An exposed strand edge bordered by acidic side chains poses a mixed chemical problem: a binder meets backbone groups, nonpolar patches and carboxylates, and must compensate each for the water it displaces. Here that surface belonged to a DUF2187 domain-containing protein from Bacillales, and the binder was an antibody Fv. All structures and binding effects were computed rather than measured.

Target sequence: MKNLFKMNSSVTIDEFVVIRITGPYTLLKLGPDYAAVRSGDHVIEATGEDLIVETLSEELAVFSFEAISTVSMKEVKDGQGAYDS

Starting heavy chain (HC) and light chain (LC): VH: EVQLVESGGGLVQPGGSLRLSCVASGLTFNYHLMSWVRQAPGKGLEWVSAIRRKSGYAYYSDSVKGRFTISRDSSMNTLYLQMDSLRVEDTAVYFCARSEPPPGKVTLLKGLEFNYWGQGTLVTVSS VL: QSVVTQPPSVSAAPGQKVTISCSGGSFNVGNGDVSWYQQLPGTAPKLLIYDNDERPSGIPDRFSGSKSGTSATLDITGLQTGDEADYYCGTWDSSLNAYVFGGGTKLTVL

Predicted complex (target, then binder):
């Protein structure tokens, strides 16, 4: 059966400190206070205090911060280059 | 260096409530999680709940979800466990435990361990 | 019963070796890093091994850990009567979103 029930990618923020990304993603950057992923045509970046990675599986990424400072989401165009470093 | 001392245990009837405290001394403020772990008499260890230091974001085992509430005070030196709707199967020694982050590295929850433990406080739930 | 299993008991004579197993699944022992805890009679648990095979300061090298697949092992060599205790493995379970301990193993030194 083809993906008739394929879930779209999603990003949620729980209790202002947990970022959950569902669907296929690529991990771009990860540090003690920073995470960046690509989900579809979007790059999601988060900065904050004292990141714990709860999950990094094929279609689920979960990041828990003590406090989130910024969250951004930017559309990237085909052909790459907007955020490859 | 770090000492954890639990208090608040006692005898309570089923359906009752109790609040446990855990006071930390010799603290560093650089920890991942504080947890409650319980051990029924003659039984093994069971993780109960954990809480983040500043945010207060909390995790619960399914066995206590909806009945127990973990919290900490604004100084973050005291951990609490509010236990409501107590059942006989909640009878146990309750330990508080602490996890500290690896220096300068990203912490993965899959690598969680408990570096420091208190000596426990006994909760008995019986008619 | 825990989703992570250990033998209920093991025994050996002083000076000998014992091996304690910790068997789980892909969402706990297979995915998570395994820790081991020693609980002497009447005391709180103590961290013995973390990150599958690392020893905290003060733990002698006759205690060692390893992991392969969904199974982890604690080896204790040169057994001493003071090693008589309960031993627990523990790891995060990403399916339950919870920490899980093994059922525990009572070590008797005969």

Numbering ran sequentially along each chain, not by an antibody scheme. The HC formed the starting interface. Its CDR-H2 loop faced target Glu15, Val17, Val18, Glu49, Glu54 and Glu66, while CDR-H3 paired with the backbone of target Val53. Each mutant was made from, and compared with, the running best, initially the starting design.

In silico, HC Arg52Phe sharply lowered affinity for the target. This CDR-H2 arginine had formed a salt bridge with target Glu66, packed against Ile52, and hydrogen-bonded to Ser64 and the Asp50 backbone. No reliable binding mode emerged for the mutant, probably because a phenyl ring offers neither charge nor hydrogen-bond donors.

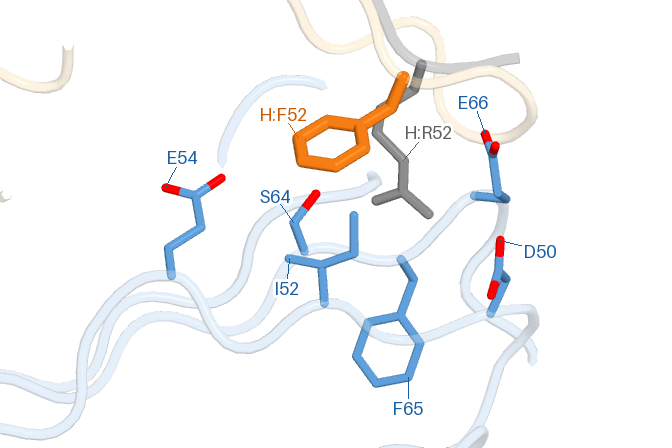
HC Arg52Phe overlaid on the earlier pose, with the old side chain gray, the new one orange, and target residues including Asp50, Ser64 and Glu66 blue. Only one of the repeated predictions is pictured each time, with dashes for its possible hydrogen bonds; only those that persist from model to model count as bonds in the text.

Owing to HC Arg52Leu/Tyr57Lys, the modelled complex weakened greatly, and its geometry became uncertain. Leucine could not reproduce the arginine's polar network, while lysine replaced a CDR-H2 ring that had rested on target Glu15, Val17 and Val18. This mutant alone could not apportion the loss.

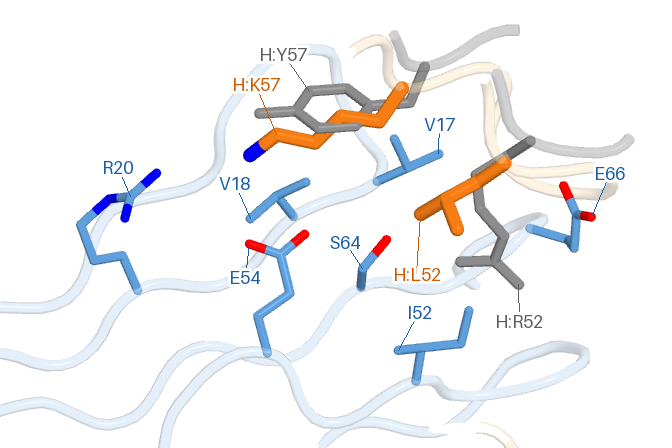
HC Arg52Leu/Tyr57Lys overlaid on the earlier pose, near target Val17, Val18, Ile52 and Glu66.

With HC Ser55Asp/Tyr59Ile/Val106Leu, predicted binding fell far below the running best. HC Ser55 had contacted target Val17 and Glu66, HC Tyr59 had hydrogen-bonded to target Glu54, and HC Val106 had covered target Leu30, Gly31 and Pro32. Charge repulsion, a lost hydrogen bond and crowding were all plausible, but no dependable structure distinguished them.

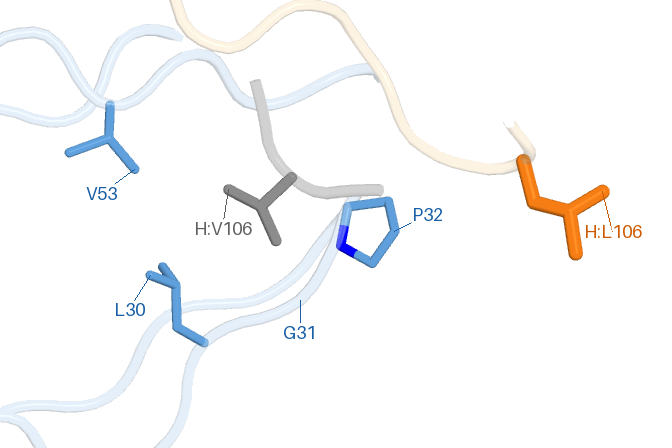
HC Val106Leu overlaid on the earlier pose, beside target Leu30, Gly31 and Pro32.

HC His32Ser/Arg52Lys/Leu109Lys was computed to lower affinity severely, leaving the binder's placement unresolved. All three original side chains, one from each HC loop, had touched target Ile52, so its nonpolar surroundings probably suffered. Lysine at HC position 52 kept the charge but lacked arginine's branched array of donors.

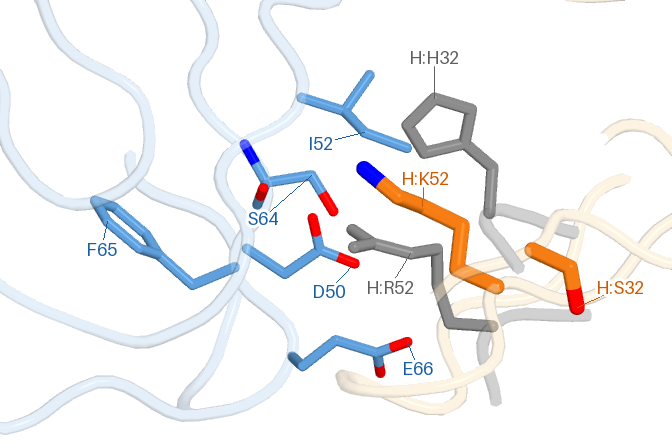
HC His32Ser/Arg52Lys overlaid on the earlier pose, near target Asp50, Ile52 and Glu66.

Through HC Lys54His/Val106Phe, the predicted complex became much weaker and had no well-defined arrangement. Histidine, usually neutral, would poorly replace the lysine's salt bridge to target Glu49. Phenylalanine may also have been too bulky where valine had lain against target Leu30 through Pro32.

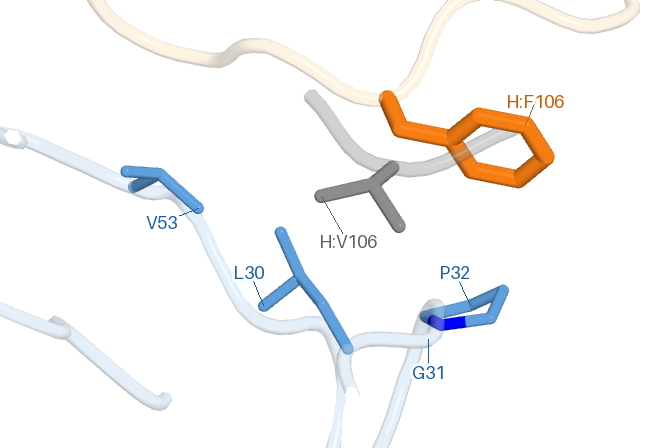
HC Val106Phe overlaid on the earlier pose, beside target Leu30, Gly31 and Pro32.

With HC Thr107Ser/Leu108Phe, the binder was predicted to rank far above the running best, and both CDR-H3 mutations were carried forward. Serine preserved threonine's contact with target Ile52 and its backbone hydrogen bond to Val53. Whereas leucine had touched only target Val53, phenylalanine also reached Leu30. Broader hydrophobic burial was a likely explanation, although the pair did not isolate it.

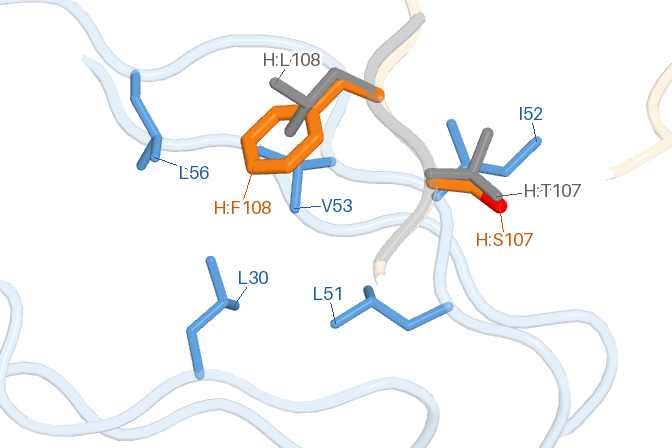
HC Thr107Ser/Leu108Phe with target Leu30, Ile52 and Val53.

In silico, HC Pro101Arg raised affinity, and this mutant became the running best. The CDR-H3 proline had made no consistent target contact. Arginine formed a salt bridge with target Asp50 and a hydrogen bond to the Pro32 backbone, apparently turning an idle position into a polar anchor. HC Leu33 also came to rest against target Ile52.

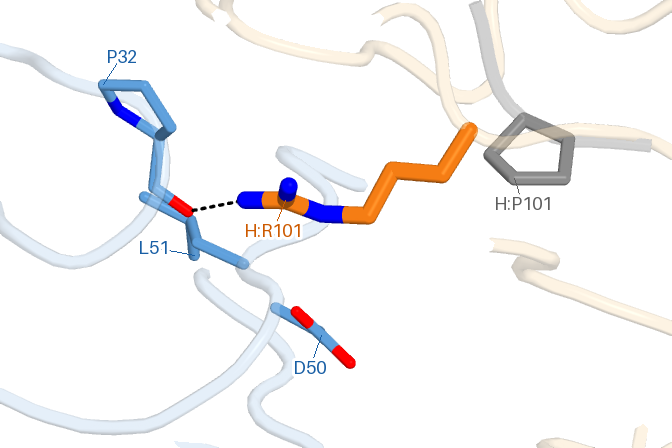
HC Pro101Arg with target Pro32, Asp50 and Leu51.

Owing to HC Tyr57Ile/Leu109Tyr, the computed complex weakened greatly. Isoleucine retained target Val17 but lost Glu15 and Val18. The new tyrosine kept the backbone bond to target Val53, yet leaned on Leu56 instead of Ile52 and Glu54. Elsewhere, target Asp50 exchanged HC Arg53 for HC His32 and Arg52, and HC Leu33 left target Ile52. The new contacts seemingly did not repay the lost packing.

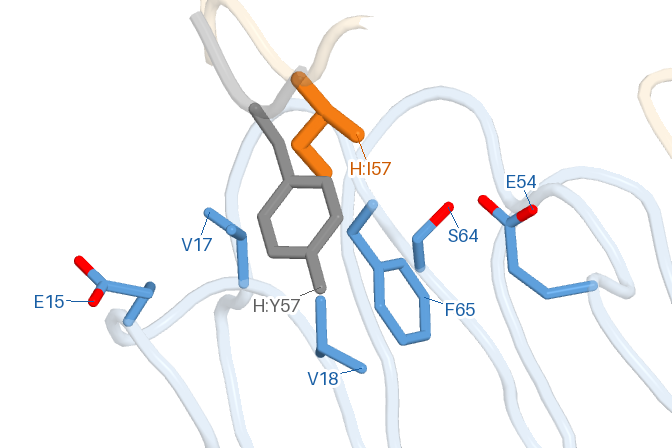
HC Tyr57Ile with target Glu15, Val17 and Val18.

With HC Tyr31Glu/Arg52Lys/Arg101Thr, expected binding dropped far below the running best, and no convincing complex was obtained. HC Tyr31 had only grazed target Glu66, but glutamate there might repel it. Lysine probably disrupted the arginine's network around target Ser64 and Glu66, and threonine could not maintain the salt bridge to Asp50.

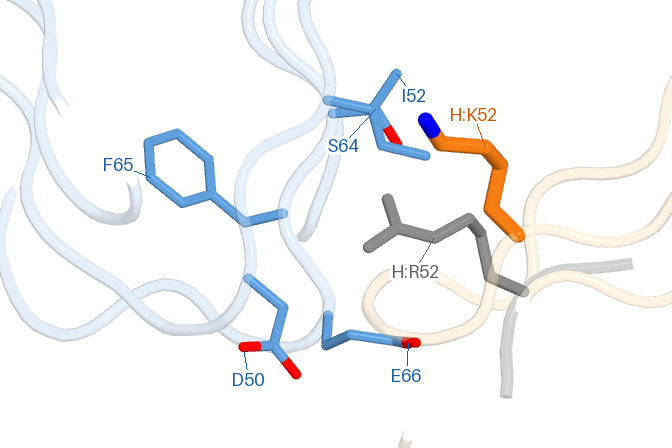
HC Arg52Lys overlaid on the earlier pose, near target Asp50, Ser64 and Glu66.

HC Tyr59Arg left predicted affinity about the same and was not retained. A salt bridge to target Glu54 replaced the tyrosine's hydrogen bond and packing there, apparently an even trade. Among other shifts, HC Arg52 took over the pairing with target Asp50 from HC Arg53 and lost its bond to the target Ser64 backbone.

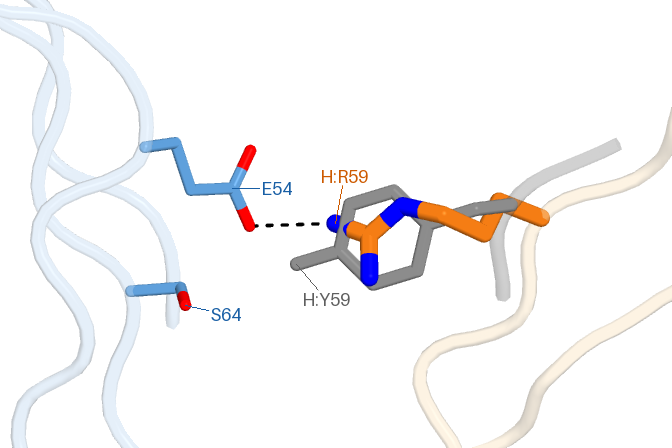
HC Tyr59Arg with target Glu54 and Ser64.

Under HC Arg52Ser/Ser55Glu, the modelled complex weakened drastically and could not be positioned reliably. Both original residues had engaged target Glu66. The mutations removed its positive partner and put a negative charge nearby, plausibly turning attraction into repulsion.

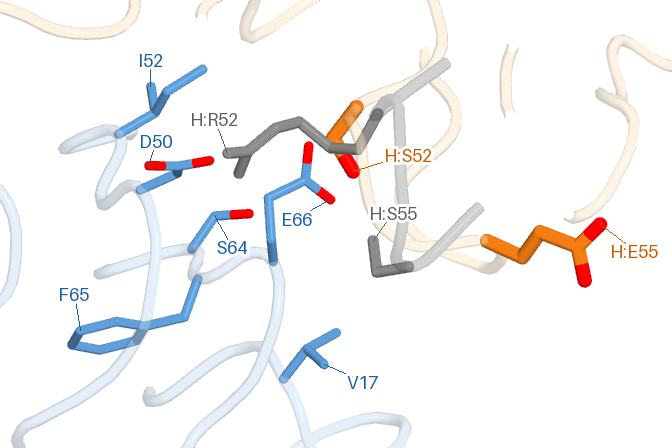
HC Arg52Ser/Ser55Glu overlaid on the earlier pose, near target Val17, Ser64 and Glu66.

With HC Phe108Leu/Leu109Glu, the binder was predicted to rank far below the running best, with no trustworthy binding mode. The first mutation removed the ring spanning target Leu30 and Val53. The second introduced a carboxylate where leucine had lain against target Ile52 and Glu54, presumably incurring both desolvation and repulsion.

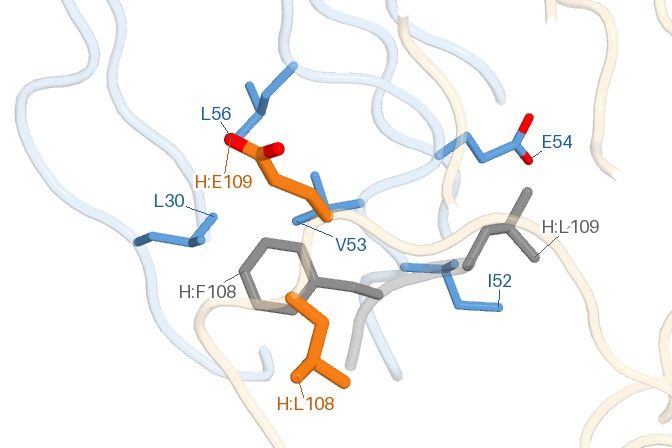
HC Phe108Leu/Leu109Glu with target Leu30, Ile52, Val53 and Glu54.

In silico, HC His32Arg/Tyr57Phe/Phe108Val greatly lowered affinity. Arginine kept the histidine's contact with target Ile52. The new phenylalanine held target Glu15 and Val18 but lost Val17, while valine held Val53 but lost Leu30. Thinner hydrophobic coverage could explain the result, though no single mutation could be blamed.

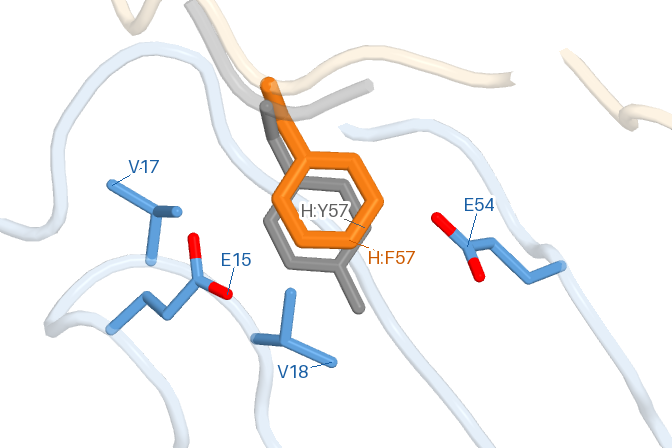
HC Tyr57Phe with target Glu15, Val17 and Val18.

After HC Tyr57Lys, the computed complex stayed about as strong as before, and the running best stood. Lysine gave up target Val17, kept Val18 and formed a salt bridge with Glu15, so charge seemed to compensate for lost packing. This pointed to HC Arg52Leu as the main liability in the earlier Arg52Leu/Tyr57Lys mutant, although the background had since changed.

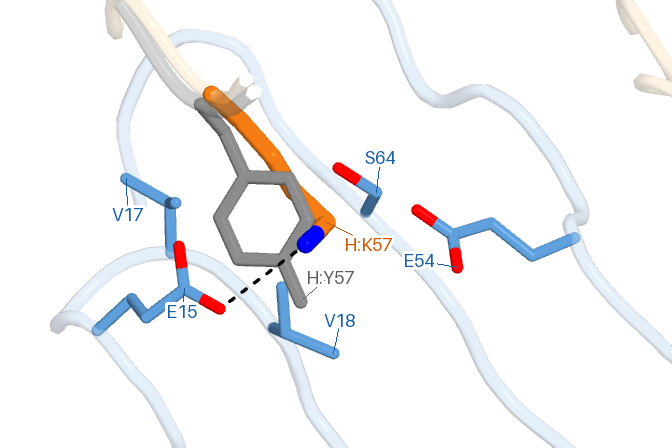
HC Tyr57Lys with target Glu15, Val17 and Val18.

With HC Phe108Leu alone, predicted binding fell below the running best. Leucine still touched target Val53 but no longer reached Leu30. This reversion isolated the value of phenylalanine, and the larger loss with HC Phe108Leu/Leu109Glu implied that the glutamate had done additional harm.

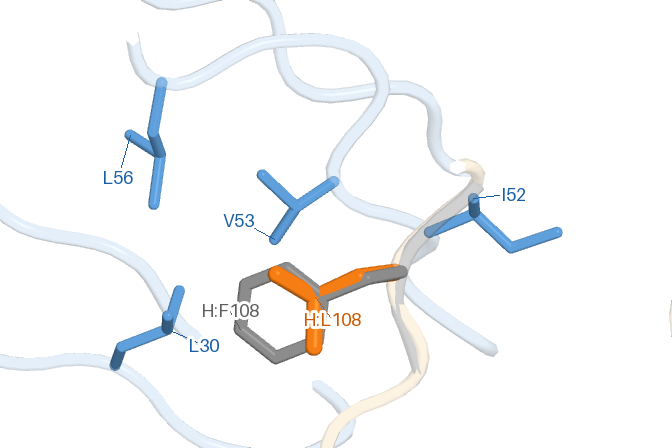
HC Phe108Leu with target Leu30 and Val53.

HC Arg52Asn/Leu109Val sharply reduced computed affinity and left the binder's orientation in doubt. Asparagine, though polar, lacked the reach and charge with which arginine had linked target Asp50, Ser64 and Glu66. Valine shortened a side chain that had covered target Ile52 and Glu54, but its share of the loss was unknown.

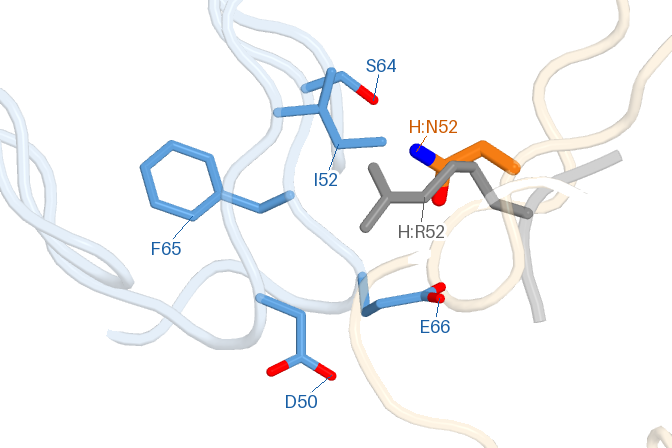
HC Arg52Asn overlaid on the earlier pose, near target Asp50, Ser64 and Glu66.

Owing to HC Tyr57Arg/Ser107Ile/Glu113Ser, the predicted complex strengthened, and all three mutations were kept. Arginine lost target Val17 but retained Val18 and formed salt bridges with Glu15 and Glu54, despite lying near the like-charged Arg20. Isoleucine kept the backbone bond to target Val53 and restored packing against Ile52, which serine no longer made in the running best. HC position 113 had no persistent target contact before or after, although removing an acid may have suited this acidic site. Meanwhile, HC Arg101 gained a bond to the target Leu51 backbone, and HC Leu33 lost target Ile52. The gain could be credited only to the combination.

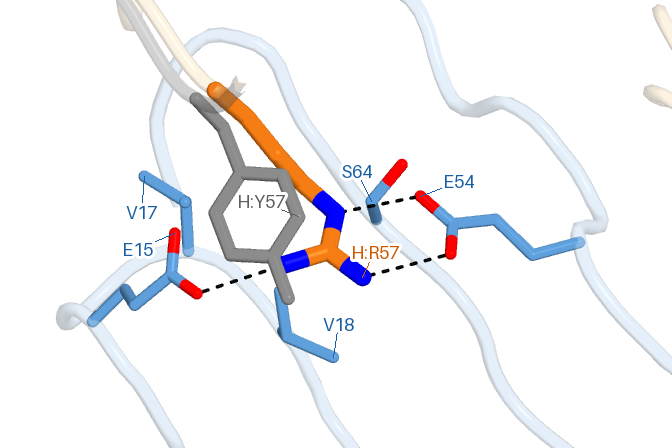
HC Tyr57Arg with target Glu15, Val18 and Glu54.

This mutant was the best design overall, carrying HC Tyr57Arg/Pro101Arg/Thr107Ile/Leu108Phe/Glu113Ser and an unchanged LC. It was predicted to bind far better than the starting design, through a confidently modelled interface.

Final sequence: VH: EVQLVESGGGLVQPGGSLRLSCVASGLTFNYHLMSWVRQAPGKGLEWVSAIRRKSGRAYYSDSVKGRFTISRDSSMNTLYLQMDSLRVEDTAVYFCARSERPPGKVIFLKGLSFNYWGQGTLVTVSS VL: QSVVTQPPSVSAAPGQKVTISCSGGSFNVGNGDVSWYQQLPGTAPKLLIYDNDERPSGIPDRFSGSKSGTSATLDITGLQTGDEADYYCGTWDSSLNAYVFGGGTKLTVL

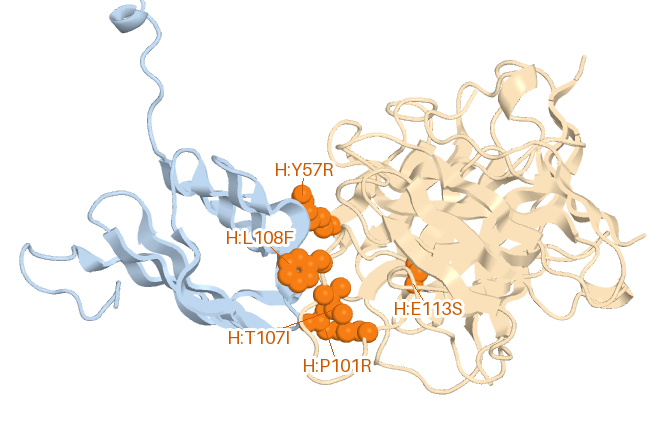
The whole final complex, with the target pale blue, the binder pale orange and side chains that differ from the start as orange spheres.

The predictions favored a binder that paired CDR-H3 with the backbone of target Val53, covered the neighboring nonpolar surface, and met the surrounding acids with long basic side chains. Single mutations gave the firmest support to HC Arg52 for target Glu66 and Ser64, HC Arg101 for target Asp50, and HC Phe108 for target Leu30 and Val53. HC position 57 accepted tyrosine, lysine or, in combination, arginine, and HC position 59 accepted tyrosine or arginine. HC position 107, which bonded through its backbone, accommodated threonine, serine or isoleucine.

The predictions disfavored every mutant that replaced HC Arg52, even with lysine, or shrank HC Phe108. Evidence from combined mutations, and therefore less certain, favored keeping HC Lys54, a compact Val106 and an aliphatic Leu109, and avoiding acids at HC positions 31, 55 and 109, beside the target's own carboxylates.